# Side-chain requirements of a minibinder against a *Paenibacillus* YorD domain protein

The target is a bacteriophage SP-beta YorD domain-containing protein from *Paenibacillus*, possibly a single domain of it: MDEIINETESKPPQYYADFDDFGNIVAFYVDEIHGDSIPDTAIPITYGEWQMYLTDTSRYKLDGDTIREKTQEEIDEEIANRPPSPPRKPTETEILGEQLFDTQTELIQTKKENETLGRQLFDLQTDLMLKGVL

The starting design is a 93-residue minibinder: SKKMIAKIAFAEIEKGAKLLEKEKDEESLDILQEIIEENLDDLGKLSPELKENADKVLEFIKKALANYYDPRSDMIAANAKADYVILLLKRMQ

A model of the two together, with the target as the first chain:
């Protein structure tokens, strides 16, 4: 989301995704941070792909040489084969975190709407500047 | 002076970034967030661009922290976001 790093005249970072034997994402890497520690098996990805995969890493898999969304059947099979979670006794931090999560979910939706409006305003302002109105 | 204020601000931020590199956890992100927030006005006095970049880092820290607050947290995404915060700070310097 930081255009300065990924769209500037400086060299953009190179992102990578790594996978297990079942094709599930297990880690992400960046050349500038991880350097020679990046496994040879890691797949280079774009910044846009990196952003997309981070929204729900369990949604994607490696199929041959290509990263794709899992089908609904694949997702349903994973859920059906997943062992049941043990009951959790929430700590005070987890209770407060759950309350914060609910508030932040609503904030994220509002922020997404504001970002859309901001892009529309930026595009309009840029167009007006190019036409000499501003 | 502005040079001394800048040196103090960057030194504190660098300490926070090194802590995040080492720990990659909620506490290190919280500490870094507080450090950046406390120095934000001083960074703005140096450069409006620098304050803008620091504000963008703060926004991304909040996104990374949201992963730790989620009881169904995706730790792969949380670790990647922590790495991205470190990247942003390296490039800001």
């Amino acid at each position: 989301m930081d255009e300065i790093i990924n769209e500037t005249e400086s060299k953009p970072p190179q992102y990578y995704a790594d996978f297990d034997d079942f094709g599930n994402i297990v880690a992400f890497y960046v050349d500038e941070i991880h350097g020679d520690s990046i496994p040879d098996t890691a797949i280079p990805i774009t910044y846009g792909e990196w952003q997309m995969y981070l929204t729900d890493t369990s949604r994607y898999k490696l199929d041959g040489d290509t990263i794709r969304e899992k089908t609904q059947e694949e997702i349903d099979e994973e859920i059906a084969n997943r062992p049941p979670s043990p009951p959790r006794k929430p700590t005070e931090t987890e209770i407060l975190g759950e309350q914060l999560f609910d508030t932040q979910t609503e904030l994220i939706q509002t922020k997404k709407e504001n970002e859309t409006l901001g892009r529309q305003l930026f595009d309009l302002q840029t167009d007006l500047m190019l036409k000499g109105v501003l | 002076s502005k040079k001394m204020i800048a040196k103090i601000a960057f030194a504190e931020i660098e300490k926070g970034a090194k802590l995040l590199e080492k720990e990659k956890d909620e506490e290190s992100l919280d500490i870094l967030q507080e450090i950046i927030e406390e120095n934000l006005d001083d960074l703005g006095k140096l450069s409006p661009e620098l304050k803008e970049n620091a504000d963008k880092v703060l926004e991304f820290i909040k996104k990374a922290l949201a992963n730790y607050y989620d009881p169904r947290s995706d730790m792969i995404a949380a670790n990647a976001k922590a790495d991205y915060v470190i990247l942003l700070l390296k490039r800001m310097q």

The site spans helices, strands and loops of the target, and the binder meets it mainly through helix 4. Binder D74, in the preceding loop, hydrogen-bonds to target T57. Along the helix, I76, A77, A80 and K81 cover a largely hydrophobic patch that includes target I25, F28 and L54. Binder Y84 lies against target Y47 and W50, while L87 and R91 reach target P13 and E32.

Nothing here has been measured, and all structures and effects on binding are computed predictions. Each mutant is made from, and compared with, the current lead, meaning the best design so far.

## Helix 4 and its preceding loop

The binder loop mutation D70->E is predicted to be detrimental to binding relative to the starting design. Neither side chain keeps a contact with the target, so although the binder settles differently, the contacts do not explain the loss. D70 is retained.

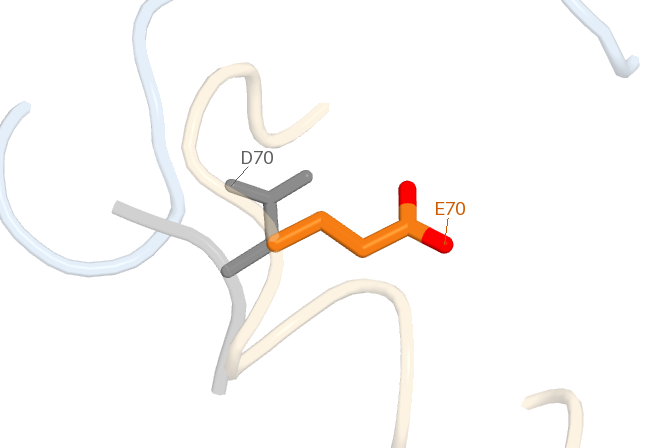
D70->E, with the old side chain in gray and the new in orange; target residues, blue in other close-ups, are too distant to appear. Each close-up shows one of several predicted models, with close polar atoms joined by dashes; some don't hold up in repeat predictions, and the text doesn't count them.

After R91->Q in helix 4, the predicted affinity is lower. Arginine rests against target I5 and P13, hydrogen-bonds to S10 and the K11 backbone, and forms a salt bridge with E32. The shorter, neutral glutamine only grazes P13, and binder L87 and L88 also lose target I5. Reach and charge both probably matter, and R91 stays.

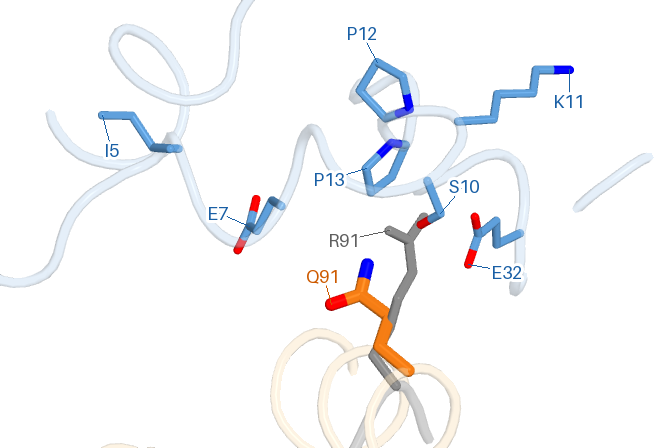
R91->Q beside target I5, S10, K11, P13 and E32.

With Y84->K and L87->Y together in helix 4, modelled binding suffers greatly. The mutant cannot be placed reliably on the target, so its contacts are unknown. Lysine removes an aromatic partner for target Y47 and W50, and tyrosine may be too bulky for leucine's place near target P13 and I33. Either could be responsible, and both are dropped.

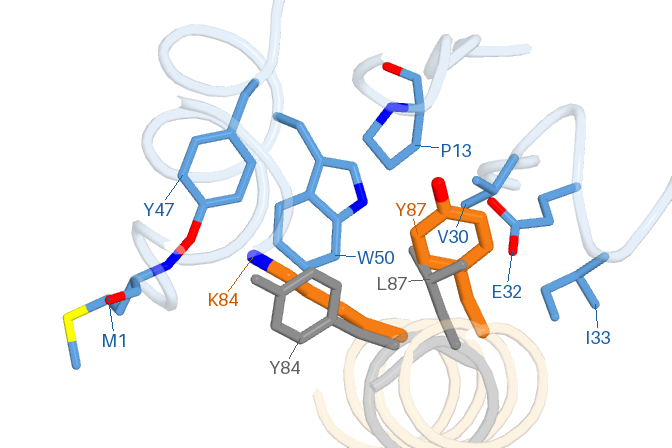
Y84->K and L87->Y laid onto the earlier pose, with target P13, E32, I33, Y47 and W50.

The computed consequence of the loop mutation S73->G is a gain in binding. The binder repositions, though neither residue holds on to the target. Glycine may permit a backbone turn that seats helix 4 better, but no direct contact accounts for the gain. This mutant becomes the current lead.

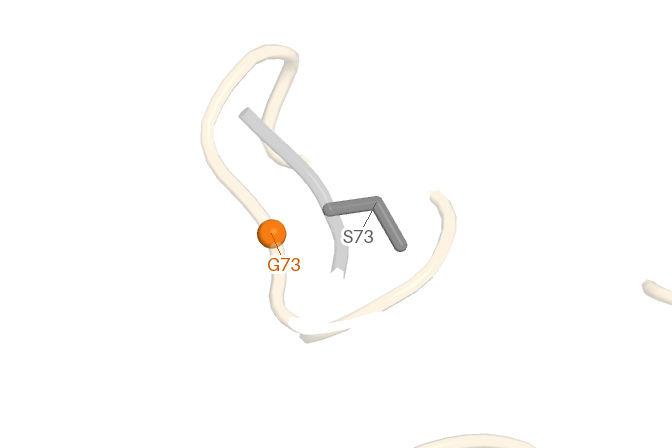
S73->G, with no target residue near enough to draw.

Relative to this lead, Y84->E is expected to weaken binding. Tyrosine now lies among target Y15, Y47 and W50 and hydrogen-bonds to Y47. Glutamate keeps W50 and hydrogen-bonds to Y15, but gives up Y47. Meanwhile binder A80 gains target W50, and binder R91 loses target I5. In this background the new bond apparently does not repay the loss of the ring, and the lead is unchanged.

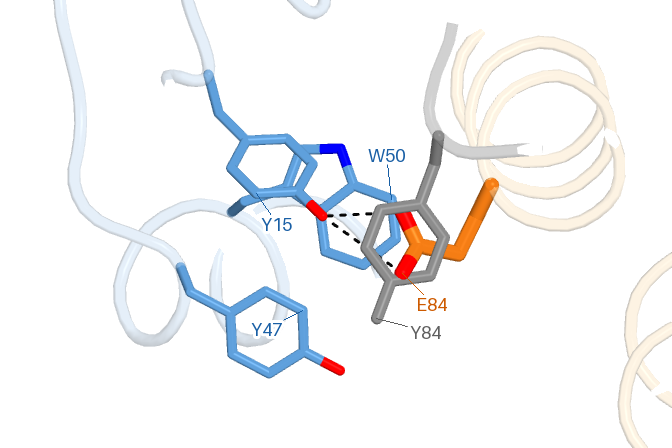
Y84->E among target Y15, Y47 and W50.

After the loop mutation D74->N, the computed affinity falls. Aspartate hydrogen-bonds to both the backbone and side chain of target T57, despite sitting near the negative charge of target D56. Asparagine removes that repulsion but loses the backbone bond, while binder I76 and A77 part from target T57 and L54, respectively. The carboxylate's hold on T57 seems to outweigh its electrostatic cost, and D74 is kept.

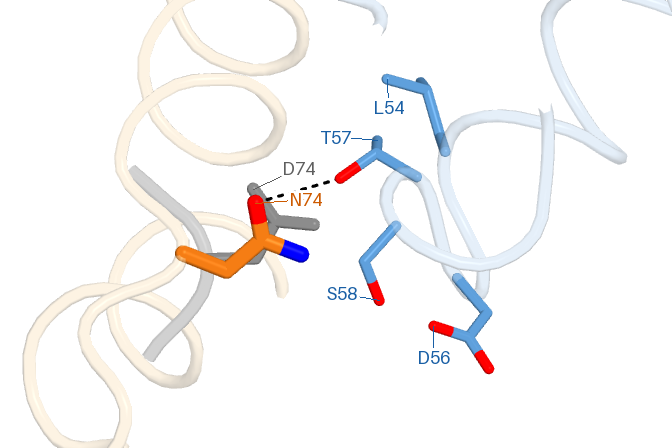
D74->N near target L54, D56, T57 and S58.

## The hydrophobic patch and the periphery

With K81->Y in helix 4, predicted binding improves. Both residues lie against target L54, but an aromatic ring plausibly offers the leucine a broader, firmer surface than a flexible lysine does. The binder also moves so that its D74 is no longer close to target D56, which may help. Y81 joins G73 in the current lead.

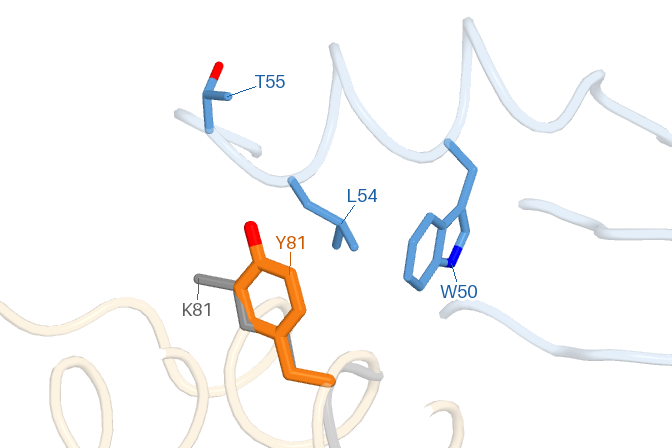
K81->Y beside target W50, L54 and T55.

Pairing E27->D in helix 2 with I76->L in helix 4 makes essentially no difference to modelled binding. Binder position 27 has no lasting target contact in either form. Leucine at 76 keeps target I25 and V26 and trades F28 for T57, suggesting some tolerance in hydrophobic shape. Neither mutation is carried forward.

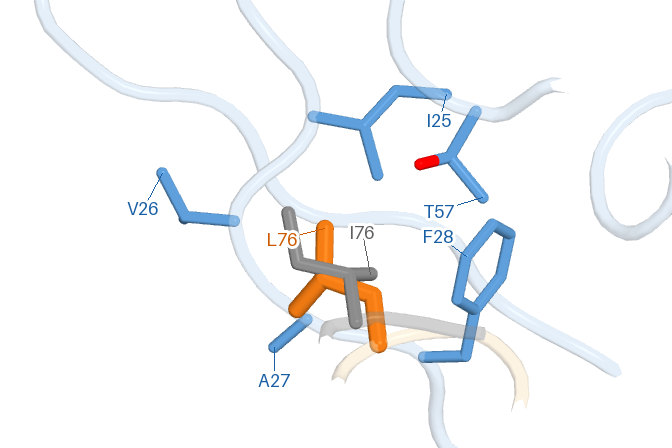
I76->L with target I25, V26, A27, F28 and T57.

The binder loop mutation E23->Y is predicted to be neutral. The binder's placement changes, but neither glutamate nor tyrosine engages the target consistently, so the added ring has no evident partner. The lead keeps E23.

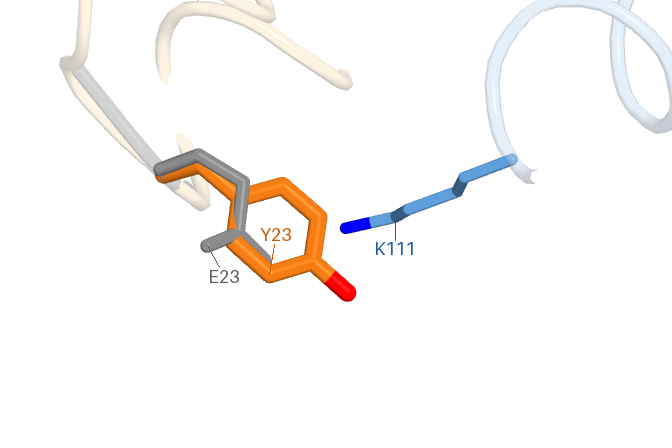
E23->Y with target K111.

After Y69->L in helix 3, the expected affinity is about the same. Neither side chain is a steady part of the interface, which is consistent with the ring being dispensable. The mutation is not adopted.

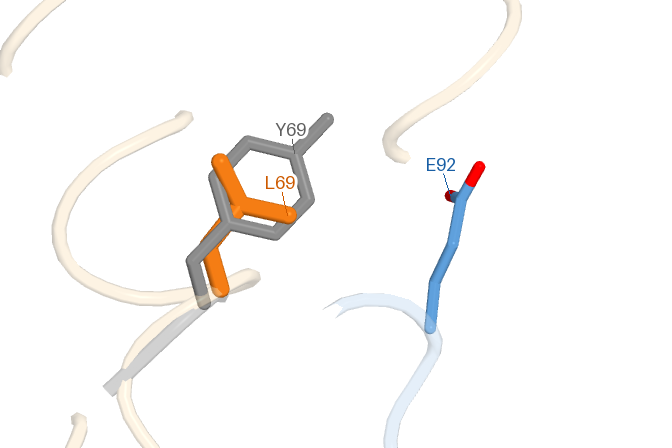
Y69->L with target E92.

## The aromatic cluster around target W50

With Y84->L, computed binding suffers severely. The lead's tyrosine touches target D2, Y15, Y47 and W50 and hydrogen-bonds to Y47, whereas leucine retains only W50. As the binder moves, its N53, A80 and L88 pick up target I4, W50 and I5, respectively, but its L87 and K90 release target I33. Hydrophobicity alone appears insufficient at position 84, and the mutant is discarded.

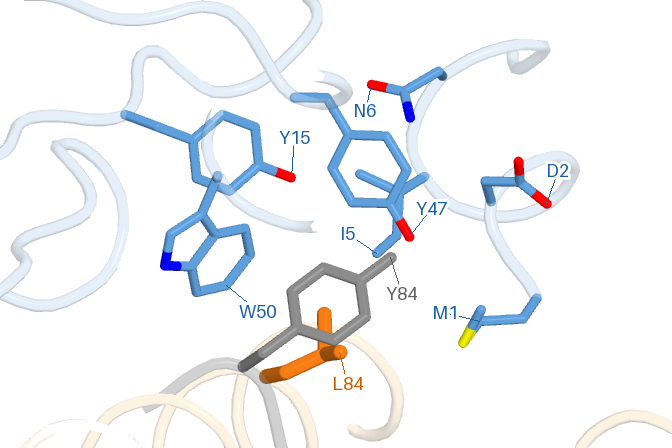
Y84->L among target D2, Y15, Y47 and W50.

For F60->M in helix 3 combined with A80->Q in helix 4, the predicted result is a large loss of binding. Methionine gives up a faint contact with target D2. Glutamine keeps alanine's partners, target F28 and L54, and adds W50, but binder Y84 loses target Y15 and Y47, including its hydrogen bond. The larger residue at 80 may displace its helical neighbour, although this pair does not separate the two effects. Neither is kept.

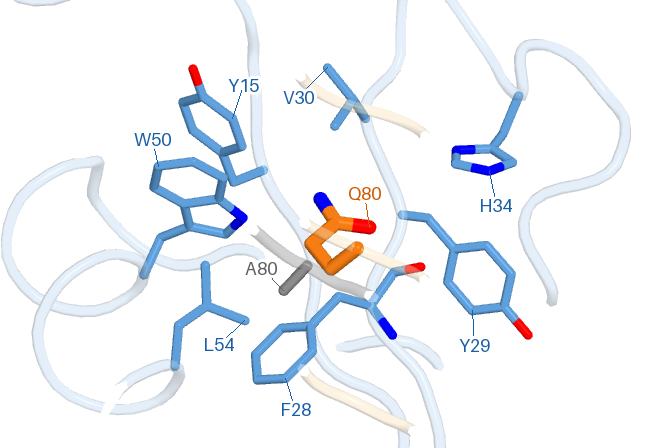
A80->Q with target Y15, F28, W50 and L54.

Together, the binder loop mutation D25->N and Y84->E are predicted to benefit binding. Binder position 25 makes no stable target contact before or after. Glutamate gives up target D2 and Y47 but lies against Y15 and W50 and hydrogen-bonds to Y15, while binder F60 comes to rest on target W50. Y84->E was unfavorable alone in an earlier lead, so the difference may come from Y81, from N25 or from the altered seating. Neither mutation can be credited separately, and both enter the current lead.

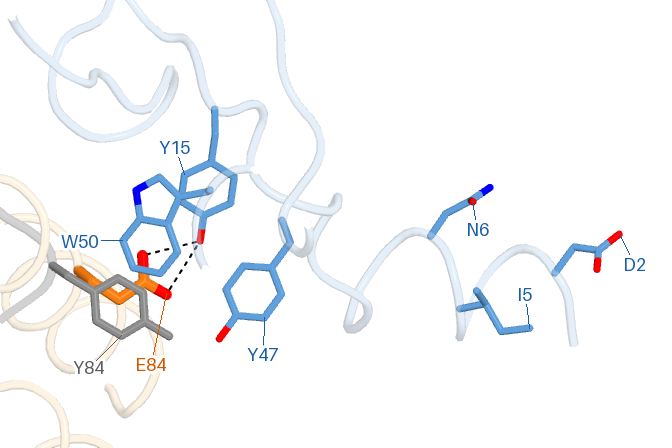
Y84->E with target D2, Y15, Y47 and W50.

After Y81->L, the modelled affinity is essentially unchanged. Tyrosine in this lead touches target W50 and L54, and leucine keeps only L54. Considered with the earlier replacement of lysine, this suggests that an uncharged, hydrophobic partner for L54 matters more than the ring itself. Y81 remains.

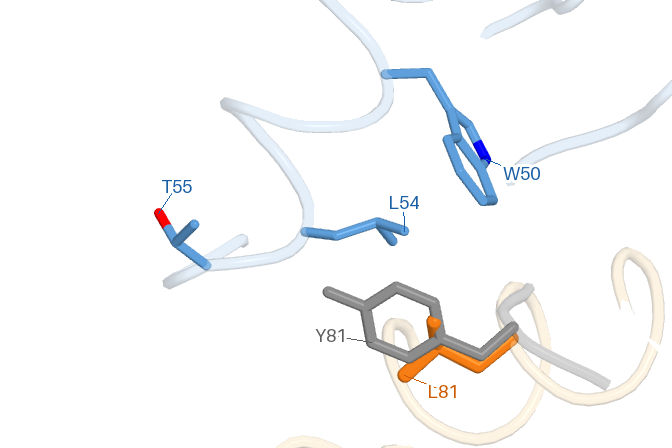
Y81->L beside target W50, L54 and T55.

With A80->Q alone, predicted binding suffers. Glutamine again adds target W50 to F28 and L54, and the binder is displaced. An added contact need not mean a better fit, since alanine's small methyl group probably lets the helix sit close to this patch. A80 is retained.

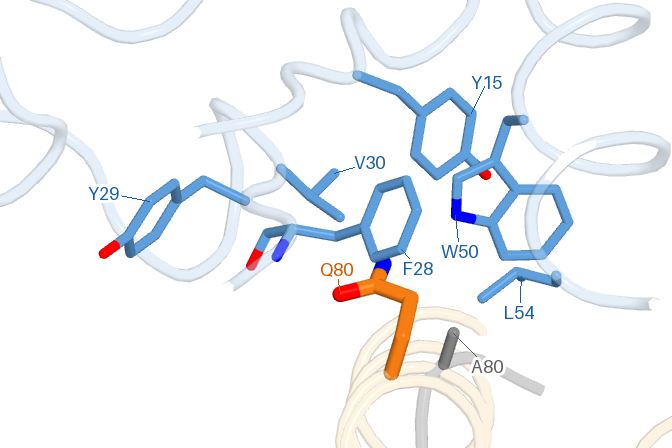
A80->Q near target Y15, F28, W50 and L54.

## The ends of helix 4 and the surface of helix 3

The computed effect of A77->M with R91->K, near opposite ends of helix 4, is a loss of binding. Methionine keeps target L54 and reaches T57, while binder D74 loses its close fit and backbone hydrogen bond to that threonine. Lysine merely brushes target P13 and E32, without arginine's salt bridge or bond to the K11 backbone, and binder K90 leaves target I33. Crowding at 77 and weaker anchoring at 91 are both plausible causes, and the pair is dropped.

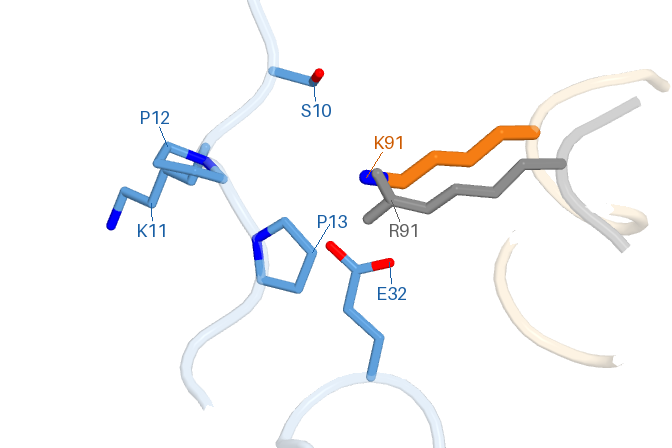
R91->K beside target S10, K11, P12, P13 and E32.

K51->E and Y69->E, both in helix 3, are expected to be neutral for binding. The binder reorients, but neither position makes a persistent target contact, which may explain why the added negative charge is tolerated. The lead is unchanged.

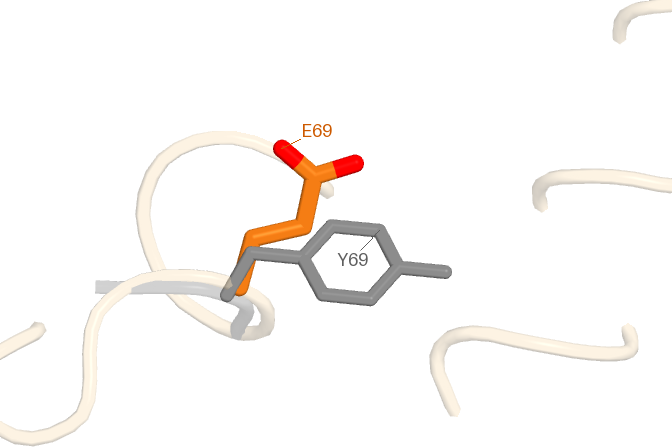
Y69->E, with no target residue close enough to show.

## What the predictions favor

The best design carries D25->N, S73->G, K81->Y and Y84->E: SKKMIAKIAFAEIEKGAKLLEKEKNEESLDILQEIIEENLDDLGKLSPELKENADKVLEFIKKALANYYDPRGDMIAANAYADEVILLLKRMQ

It is predicted to bind far better than the starting design, and its interface is modelled with confidence.

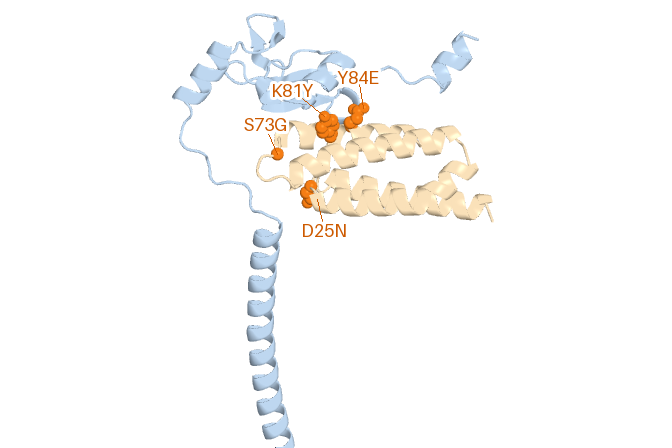
The whole final complex, with the target in pale blue, the binder in pale orange and the mutated side chains as orange spheres.

The predictions favor a helix with a polar anchor at each end: aspartate at binder position 74 for target T57, and arginine at 91 for target E32 and the K11 backbone. Glycine is preferred to serine at 73, just before the first anchor. Over the target's hydrophobic patch, the binder does best with isoleucine or leucine at 76, alanine at 80 and probably 77, and tyrosine or leucine at 81. Binder I86, L87 and K90 cover target I33, D83 hydrogen-bonds to target H34, and F60 meets target W50, though none of these is tested alone.

Binder position 84 appears to need a side chain that both lies against target W50 and hydrogen-bonds to a nearby target tyrosine. Whether tyrosine or glutamate serves better depends on the rest of the binder. The predictions disfavor leucine at 84, glutamine's bulk at 80, neutral amides at either anchor and, for unexplained reasons, glutamate at 70. The substitutions tried at peripheral binder positions 23, 27, 51 and 69 offer no predicted advantage.